Engineering an antibody Fv against a Clostridium nucleotidyltransferase domain-containing protein

An aspartate on a β-strand, ringed by basic antibody side chains in the starting complex, marked this site on a nucleotidyltransferase domain-containing protein from Clostridium. All structures and outcomes described here were computed, and none was measured at the bench.

Target sequence: MFESFENVYLFGSIINEKRTPNDIDLLLIYKDFSSRLLIDLDKISTIFDQLYGFSFDLTVLSEHEEEESSFIIRLNSNYLKLK

Starting Fv: VH: EVQLVESGGGLVKPGGSLRLSCAASGFNVGSKAMHWVRQAPGKGLEWVSSIVGPGSRTYYADSVKGRFTISRDNSGNSLFLQMNSLRVEDTAVYYCARGIIFSSVVPPLDYFKNWGQGTLVTVSS VL: QSVLTQTPSASGTPGQRVTISCSGSRSNIGSNNVYWFQQFPGAAPQLLIYRNSNRASGVPARFSGSKSDTSASLAISGLRSEDEAHYYCAAYDNSLSGYVFGGGTKVTVL

Computed backbone of the complex, before any changes:
């Protein structure tokens, strides 16, 4: 399921808030882009929607893009690492 | 709660310019794909423009390329549409919309999850 | 002309099933997910169905979406008066490098 991605994080309102969120934020970090990545994303979105009953918001960054934006640092440890 | 509020619509003559704004709350505009979609009076929906990913890559419908510019101000949490060389056929209610994917490489998987109330642009002589 | 073709109207009595079709091509529906939006008079569109068949948060189970080949379908079972609205299908189009919509279907509850 996460084979195209080096790292996977859960973040956003489900981590930061006490009430039931409508949306769940997923951070997916890849090393090299491929058309397989799009197939894997479609599968991940479908499976998570079916299992958890929430729609997921997807943040998909290369390792380089994450480093340049400092995205993980800006989460201020408000995340759960899944991979 | 996600909210999107458009403003800046109005009456303008052909060849004129307008700048639309979309104030966002409940999320960071710089961490989601953002879109403009318009609807001519009595007509259907038409996608206009998108700004995506950390590099702020932009996409435009052929009907507006070279005339419209999408941008965002992350510190002010706002999305903008600069509309130049306006034509009568640009008359529409303009909606801003939030996507669910923030990436430079996956626009095909995104969609318009949250919508603002719209702002009316009328282009008439 | 909208890129995706929808029948302009559909109608039914309360409790009936109404089906809305959306016809596209290989470059849009045939390759990409379909989304459906509901728009009440004077209001902004709202997401109804995403990724072909998933209901958005708060959407009743009587709404269902499906996709086959280059066409998509939205069904409303147990039609209610509050379902009277315009319904739009949408998809990304690989050839246009952008999103495309159907022309909309006005559902009338008789």
């Amino acid at each position: 399921m996460f084979e195209s991605f080096e790292n996977v994080y859960l973040f956003g309102s489900i981590i930061n808030e006490k009430r039931t969120p409508n949306d769940i934020d997923l951070l997916l970090i890849y090393k090299d882009f491929s058309s397989r990545l799009l197939i894997d994303l479609d599968k991940i979105s479908t499976i998570f929607d079916q299992l958890y009953g929430f729609s997921f918001d997807l943040t998909v960054l290369s390792e380089h893009e994450e480093e340049e934006s400092s995205f993980i640092i800006r989460l201020n440890s408000n995340y759960l690492k899944l991979k | 709660e996600v909210q999107l509020v458009e403003s800046g619509g109005g009456l303008v003559k052909p060849g004129g310019s307008l700048r639309l704004s979309c104030a966002a709350s409940g999320f960071n505009v710089g961490s989601k794909a953002m879109h403009w979609v318009r609807q001519a009076p009595g007509k259907g929906l038409e996608w206009v423009s998108s700004i995506v990913g950390p590099g702020s890559r932009t996409y435009y419908a052929d009907s507006v390329k070279g005339r419209f510019t999408i941008s965002r101000d992350n510190s002010g949490n706002s999305l903008f549409l600069q509309m130049n060389s306006l034509r009568v056929e640009d008359t529409a209610v303009y909606y801003c919309a939030r996507g669910i994917i923030f990436s430079s490489v996956v626009p095909p998987l995104d969609y318009f999850k949250n919508w603002g109330q719209g702002t009316l642009v009328t282009v008439s002589s | 002309q909208s890129v995706l073709t929808q029948t302009p109207s559909a109608s039914g009595t309360p409790g009936q099933r109404v089906t809305i079709s959306c016809s596209g091509s290989r470059s849009n529906i045939g390759s990409n997910n379909v989304y459906w939006f509901q728009q009440f008079p004077g209001a902004a569109p709202q997401l109804l169905i995403y990724r072909n068949s998933n209901r958005a948060s708060g959407v009743p189970a009587r709404f269902s979406g499906s996709k086959s080949d280059t066409s998509a379908s939205l069904a409303i079972s147990g039609l209610r008066s509050e379902d009277e609205a315009h319904y739009y299908c949408a998809a990304y189009d690989n050839s246009l490098s952008g999103y495309v919509f159907g022309g909309g279907t006005k559902v009338t509850v008789l």

Residues are numbered sequentially along each chain. The prefixes H: and L: mark the antibody's heavy and light chains, and target residues have no prefix. Each trial modified the template, meaning the best design up to that point.

Trial 1. Should the binder carry H:p.Arg98Gly/H:p.Leu109Val, the prediction ran, its affinity would fall sharply. In the template's CDR-H3, H:Arg98 formed salt bridges with Asp23 and the strand aspartate, Asp57, while H:Leu109 rested against Leu41. The variant could not be placed reliably on the target. Removing a positive charge from an acidic patch was a plausible cause, although the shorter valine may have contributed.

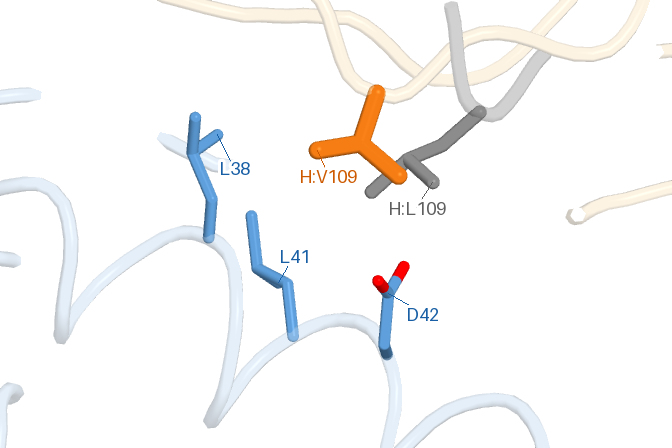
H:p.Leu109Val near Leu38, Leu41 and Asp42, with the old side chain gray, the new one orange and target residues blue. Dashes in these pictures mark polar contacts in a single prediction; the text follows the consensus of the predictions, so the two can differ.

Trial 2. In simulations of the complex, the H:p.Pro54Tyr/H:p.Ile100Ala/H:p.Phe102Tyr/H:p.Val105Tyr variant was predicted to bind less favorably than the template. H:Tyr54 in CDR-H2 exchanged Leu61 for Glu68 and Ser69, and H:Tyr102 picked up Leu61. However, H:Ala100 gave up packing against Asp57, H:Tyr105 lost Tyr30, and H:Ser103 lost its hydrogen bond to Val60. Backbone pairing with the target strand survived, so poorer side-chain fit may have been responsible.

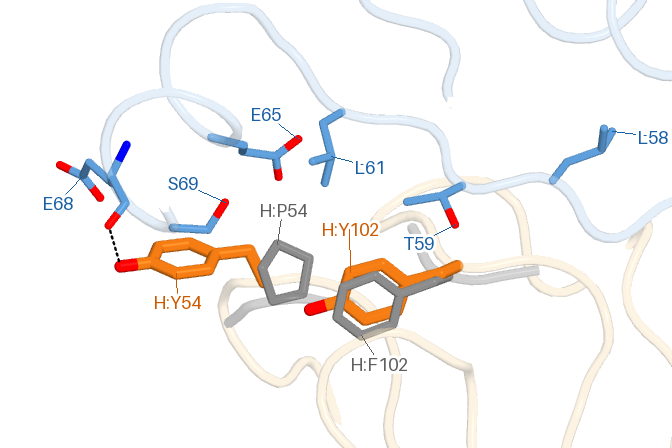
H:p.Phe102Tyr/H:p.Pro54Tyr with Leu58, Thr59, Leu61, Glu65, Glu68 and Ser69.

Trial 3. The verdict on H:p.Arg98Lys/H:p.Ile100Asn/L:p.Tyr50Arg/L:p.Asn54Gly was a predicted affinity gain. The framework residue L:Tyr50 had hydrogen-bonded to Asp49 on a target helix; arginine formed a salt bridge there and also bonded to the backbone. H:Lys98 kept Asp57 but released Asp23, H:Asn100 retained backbone pairing with Leu58, and L:Gly54 surrendered only a marginal contact. Pairing a charge with Asp49 probably helped, though no change was tested alone. This variant became the template.

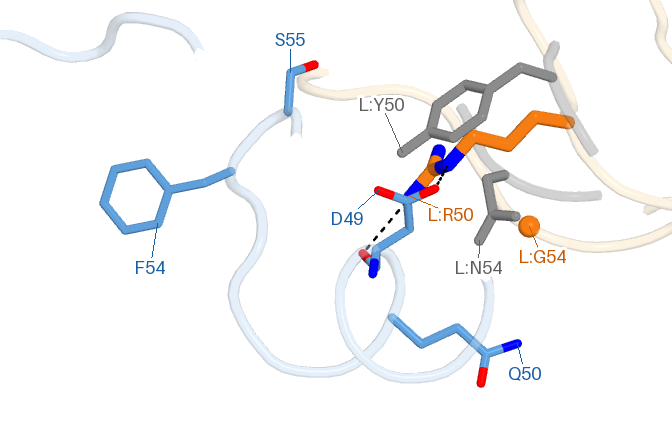
L:p.Tyr50Arg/L:p.Asn54Gly with Asp49, Gln50, Phe54 and Ser55.

Trial 4. The H:p.Asn100Ile/L:p.Arg51Lys mutant was expected to bind less avidly than the template. In CDR-L2, L:Lys51 contacted Ser45 and Thr46 but lacked the arginine's salt bridge to Asp49, so keeping the charge did not preserve the interaction. H:Ile100 still paired with Leu58, while H:Lys113 lost its bond to the Phe56 backbone. Either change could have carried the cost.

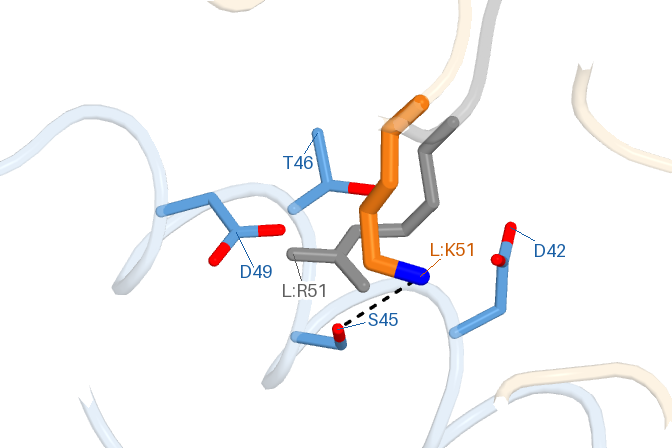
L:p.Arg51Lys with Asp42, Ser45, Thr46 and Asp49.

Trial 5. In the H:p.Tyr111Trp/H:p.Lys113Arg/L:p.Asn33Trp/L:p.Arg51Glu variant, predicted recognition of the target was far poorer than in the template. Previously, H:Lys113 had bridged Asp23 and Asp57, L:Asn33 had hydrogen-bonded to Asp42, and L:Arg51 had paired with Asp49. No dependable complex emerged, so repulsion between L:Glu51 and Asp49 and crowding by the tryptophans remained conjectures.

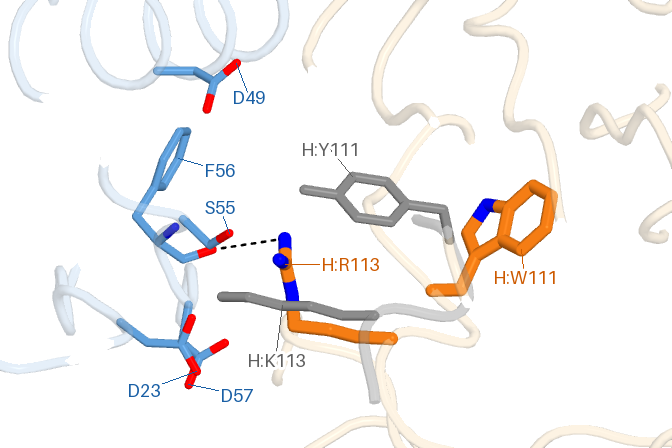
H:p.Lys113Arg/H:p.Tyr111Trp with Asp23, Asp49, Ser55, Phe56 and Asp57.

Trial 6. The model indicated that H:p.Lys98Arg/L:p.Arg50Tyr greatly weakened the interface. Both changes restored starting residues. H:Arg98 bridged to Asp57 just as lysine had, whereas L:Tyr50 offered Asp49 packing and a hydrogen bond but no salt bridge. H:Lys113 again lost the Phe56 backbone. The reversal supported this pair of changes from trial 3, with the contacts pointing more toward L:Arg50.

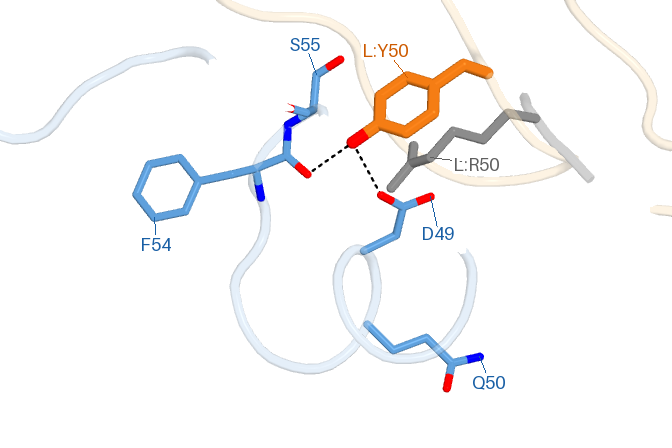
L:p.Arg50Tyr with Asp49, Gln50, Phe54 and Ser55.

Trial 7. Should the binder carry H:p.Val106Ala/L:p.Ser57Lys, its computed affinity would rise. H:Val106 had lain against Leu38 and Leu41, which alanine only grazed. L:Lys57 brushed Gly53, where serine had made no lasting contact, and H:Leu109 gained packing against Asp42. These modest shifts did not clearly explain the improvement. Both changes were carried forward.

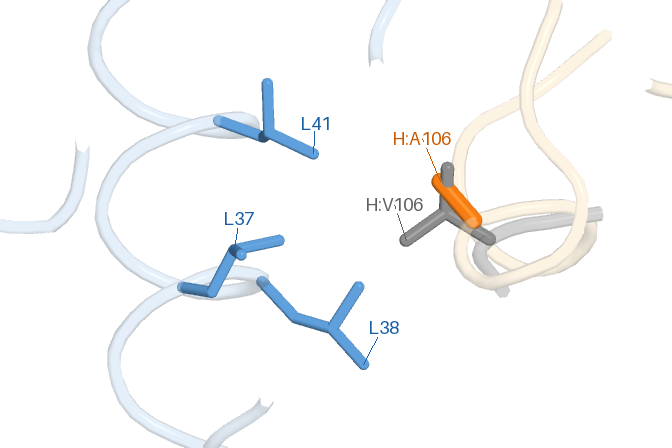
H:p.Val106Ala with Leu37, Leu38 and Leu41.

Trial 8. In simulations, the H:p.Ser31Glu/H:p.Val105Phe variant was predicted to bind more favorably than the template. H:Val105 had reached only Tyr30 and Phe33, but phenylalanine also met Leu37, Leu38, Leu41 and Val60, apparently filling a hydrophobic pocket. In CDR-H1, H:Glu31 replaced a glancing contact with Thr59 by packing against Phe71 and a salt bridge to Arg74. H:Tyr111 also gained a hydrogen bond to Asp49. Either change may have helped, and both entered the template.

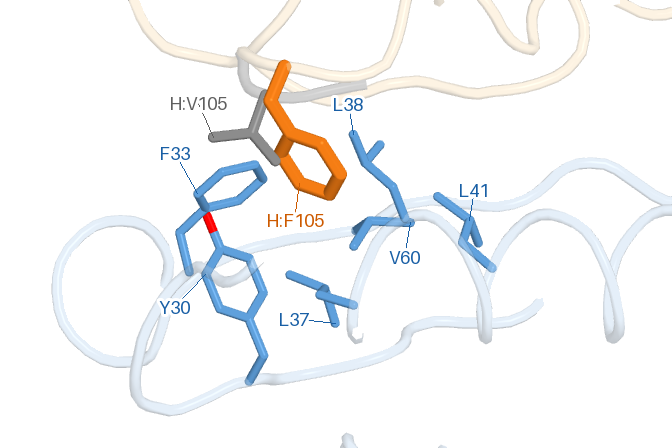
H:p.Val105Phe with Tyr30, Phe33, Leu37, Leu38, Leu41 and Val60.

Trial 9. The verdict on H:p.Leu109Trp/H:p.Tyr111Ser was a predicted affinity loss. H:Trp109 kept Leu41 and traded Asp42 for Leu38. H:Ser111 lost the tyrosine's hydrogen bond to Asp49, and L:Arg50 let go of the Asp49 and Phe54 backbones. A new salt bridge from L:Arg51 to Asp42 seemingly did not offset the thinner network around Asp49.

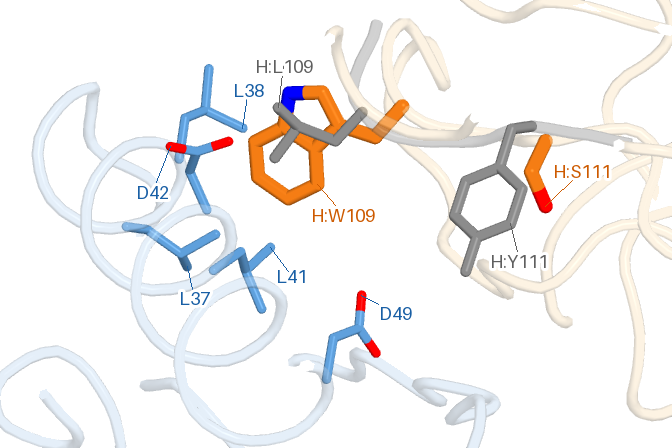
H:p.Leu109Trp/H:p.Tyr111Ser with Leu37, Leu38, Leu41, Asp42 and Asp49.

Trial 10. The L:p.Arg51His/L:p.Ala56Asn mutant was expected to bind far less avidly than the template. L:Arg51 had stretched along Ser45 and Thr46 and formed a salt bridge with Asp49; the shorter, largely neutral histidine kept only Ser45. H:Tyr111 and L:Arg50 lost hydrogen bonds as well. Since L:Ala56 had scarcely reached Tyr52, losing the arginine seemed the likelier cause, consistent with trial 4.

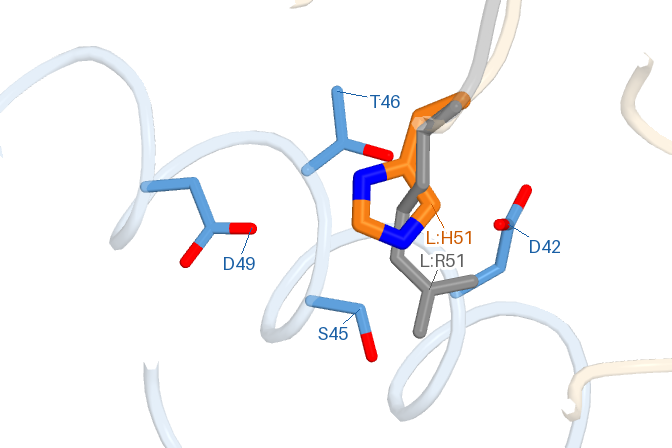
L:p.Arg51His with Asp42, Ser45, Thr46 and Asp49.

Trial 11. In the H:p.Phe102Met/L:p.Arg50Asn variant, modelled recognition was much poorer than in the template. H:Met102 preserved the backbone pairing with Leu58 and Val60 and the packing against Thr59. L:Asn50 hydrogen-bonded to Asp49 but lacked the arginine's salt bridge and backbone bonds, and H:Glu31 lost its bridge to Arg74. As in trial 6, a neutral partner for Asp49 appeared a poor substitute for a charged one.

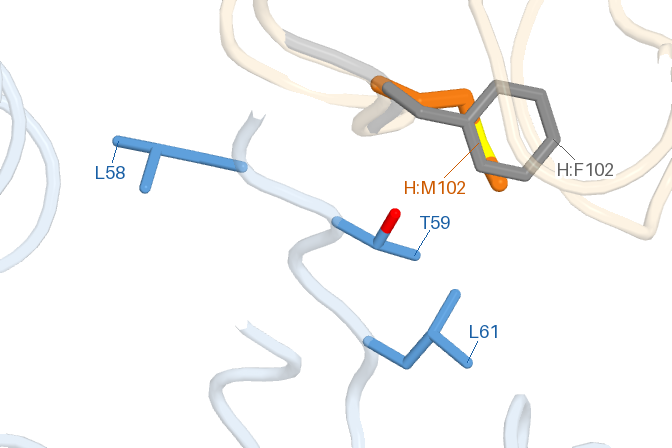
H:p.Phe102Met with Leu58, Thr59 and Leu61.

Trial 12. According to the model, H:p.Ser103Pro/H:p.Asn114Leu/L:p.Asn33Asp/L:p.Arg55Gly severely weakened the interface. H:Ser103 had touched Val60, L:Asn33 had bonded to Asp42, and L:Arg55 had leaned on Tyr52, while H:Asn114 had no stable target partner. The variant's binding geometry was uncertain. Proline might have distorted the strand-pairing segment, and L:Asp33 might have repelled Asp42.

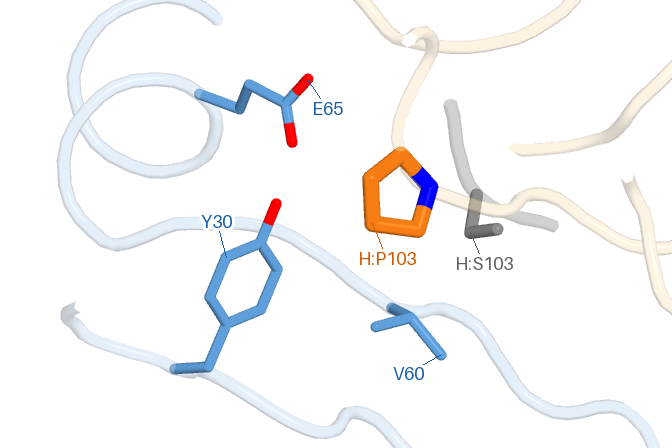
H:p.Ser103Pro with Tyr30, Val60 and Glu65.

Trial 13. Should the binder carry H:p.Glu31Trp/H:p.Phe105Met, its predicted affinity would drop steeply. H:Trp31 lay against Ser69 and Phe71 but could form no salt bridge with Arg74. Of the pocket that phenylalanine had occupied, H:Met105 retained only Phe33, suggesting that shape mattered as well as hydrophobicity. The main gains of trial 8 vanished together, leaving their shares unresolved.

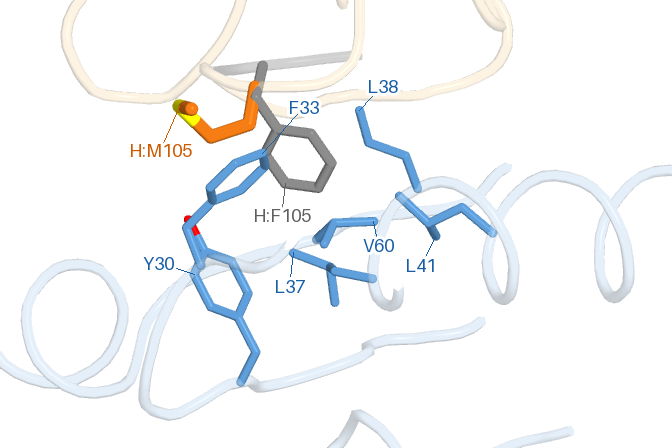
H:p.Phe105Met with Tyr30, Phe33, Leu37, Leu38, Leu41 and Val60.

Trial 14. The verdict on H:p.Asn100Asp/H:p.Tyr111Pro/H:p.Lys113Tyr/L:p.Asn33His was a large predicted affinity loss. The replaced residues had made polar contacts with partners including Asp23, Asp42, Asp49 and Asp57, and no trustworthy structure showed what took their place. Adding an acid at H:100 while removing H:Lys113 probably made CDR-H3 a worse match for the acidic surface.

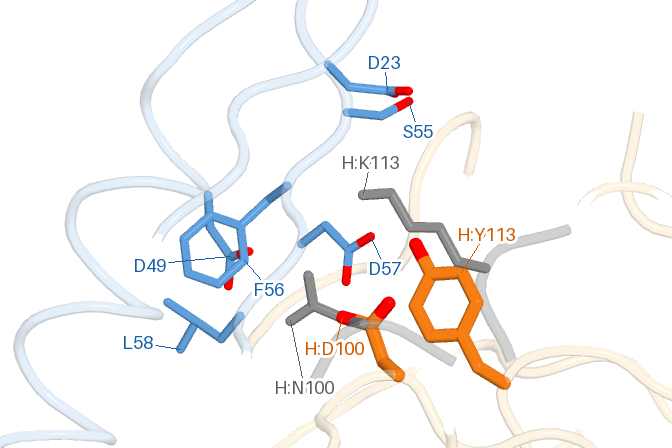
H:p.Asn100Asp/H:p.Lys113Tyr with Asp23, Asp49, Ser55, Phe56, Asp57 and Leu58.

Trial 15. The H:p.Pro54Tyr/H:p.Asn100Arg/H:p.Ser104Arg/L:p.Arg55Leu mutant was expected to bind much less avidly than the template. H:Arg100 kept the asparagine's backbone bonds and added Ser45 contacts and a salt bridge to Asp49, while L:Leu55 still met Tyr52. However, H:Arg104 lost the serine's hydrogen bond to Glu65, and H:Tyr54 again abandoned Leu61. The contacts did not fully explain so large a loss, although crowding of positive charges may have played a part.

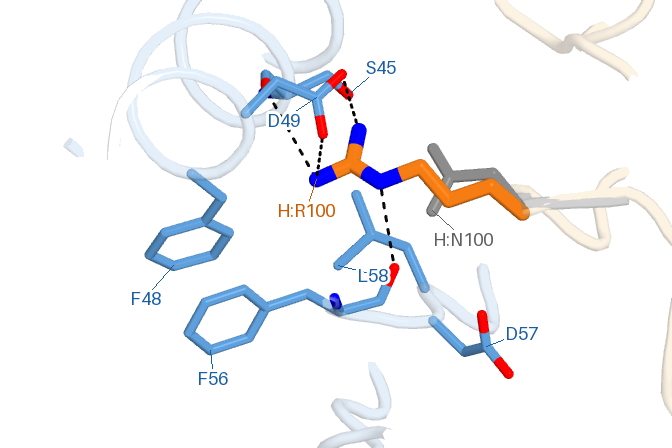
H:p.Asn100Arg with Ser45, Phe48, Asp49, Phe56, Asp57 and Leu58.

The best design overall was the template from trial 8, which was predicted to bind far better than the starting Fv. It carried H:p.Ser31Glu/H:p.Arg98Lys/H:p.Ile100Asn/H:p.Val105Phe/H:p.Val106Ala and L:p.Tyr50Arg/L:p.Asn54Gly/L:p.Ser57Lys.

Final Fv: VH: EVQLVESGGGLVKPGGSLRLSCAASGFNVGEKAMHWVRQAPGKGLEWVSSIVGPGSRTYYADSVKGRFTISRDNSGNSLFLQMNSLRVEDTAVYYCAKGNIFSSFAPPLDYFKNWGQGTLVTVSS VL: QSVLTQTPSASGTPGQRVTISCSGSRSNIGSNNVYWFQQFPGAAPQLLIRRNSGRAKGVPARFSGSKSDTSASLAISGLRSEDEAHYYCAAYDNSLSGYVFGGGTKVTVL

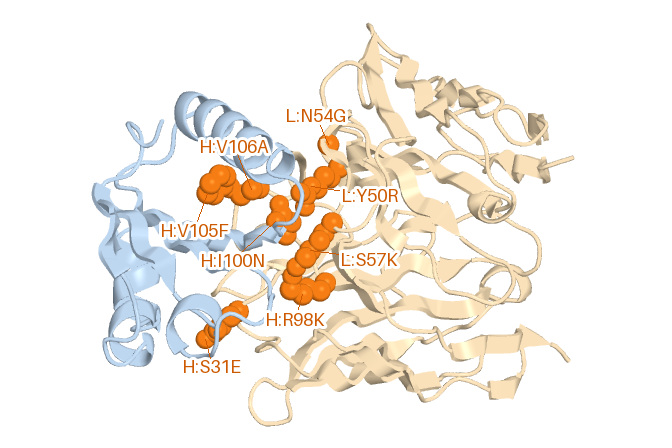
The whole final complex, with the target pale blue, the binder pale orange and side chains that differ from the start shown as orange spheres.

The predictions favored a binder whose CDR-H3 backbone paired with Leu58 and Val60 through H:100 and H:102, with phenylalanine at H:105 in the neighboring hydrophobic pocket and a small residue tolerated at H:106. Around this core they favored complementary charges: lysines at H:32, H:98 and H:113 for the patch of Asp23, Asp25 and Asp57, arginines at L:50 and L:51 for Asp49, and glutamate at H:31 for Arg74. Hydrogen bonds from H:Ser104 to Glu65, H:Tyr111 to Asp49 and L:Asn33 to Asp42 rounded out the interface.

Because changes came in groups, the preferences at single positions remained inferences. On that footing, the predictions argued against acids facing the target's aspartates, replacement of either arginine at Asp49, methionine or tyrosine at H:105, new prolines in CDR-H3, and bulky residues in place of the small hydrogen-bonding ones.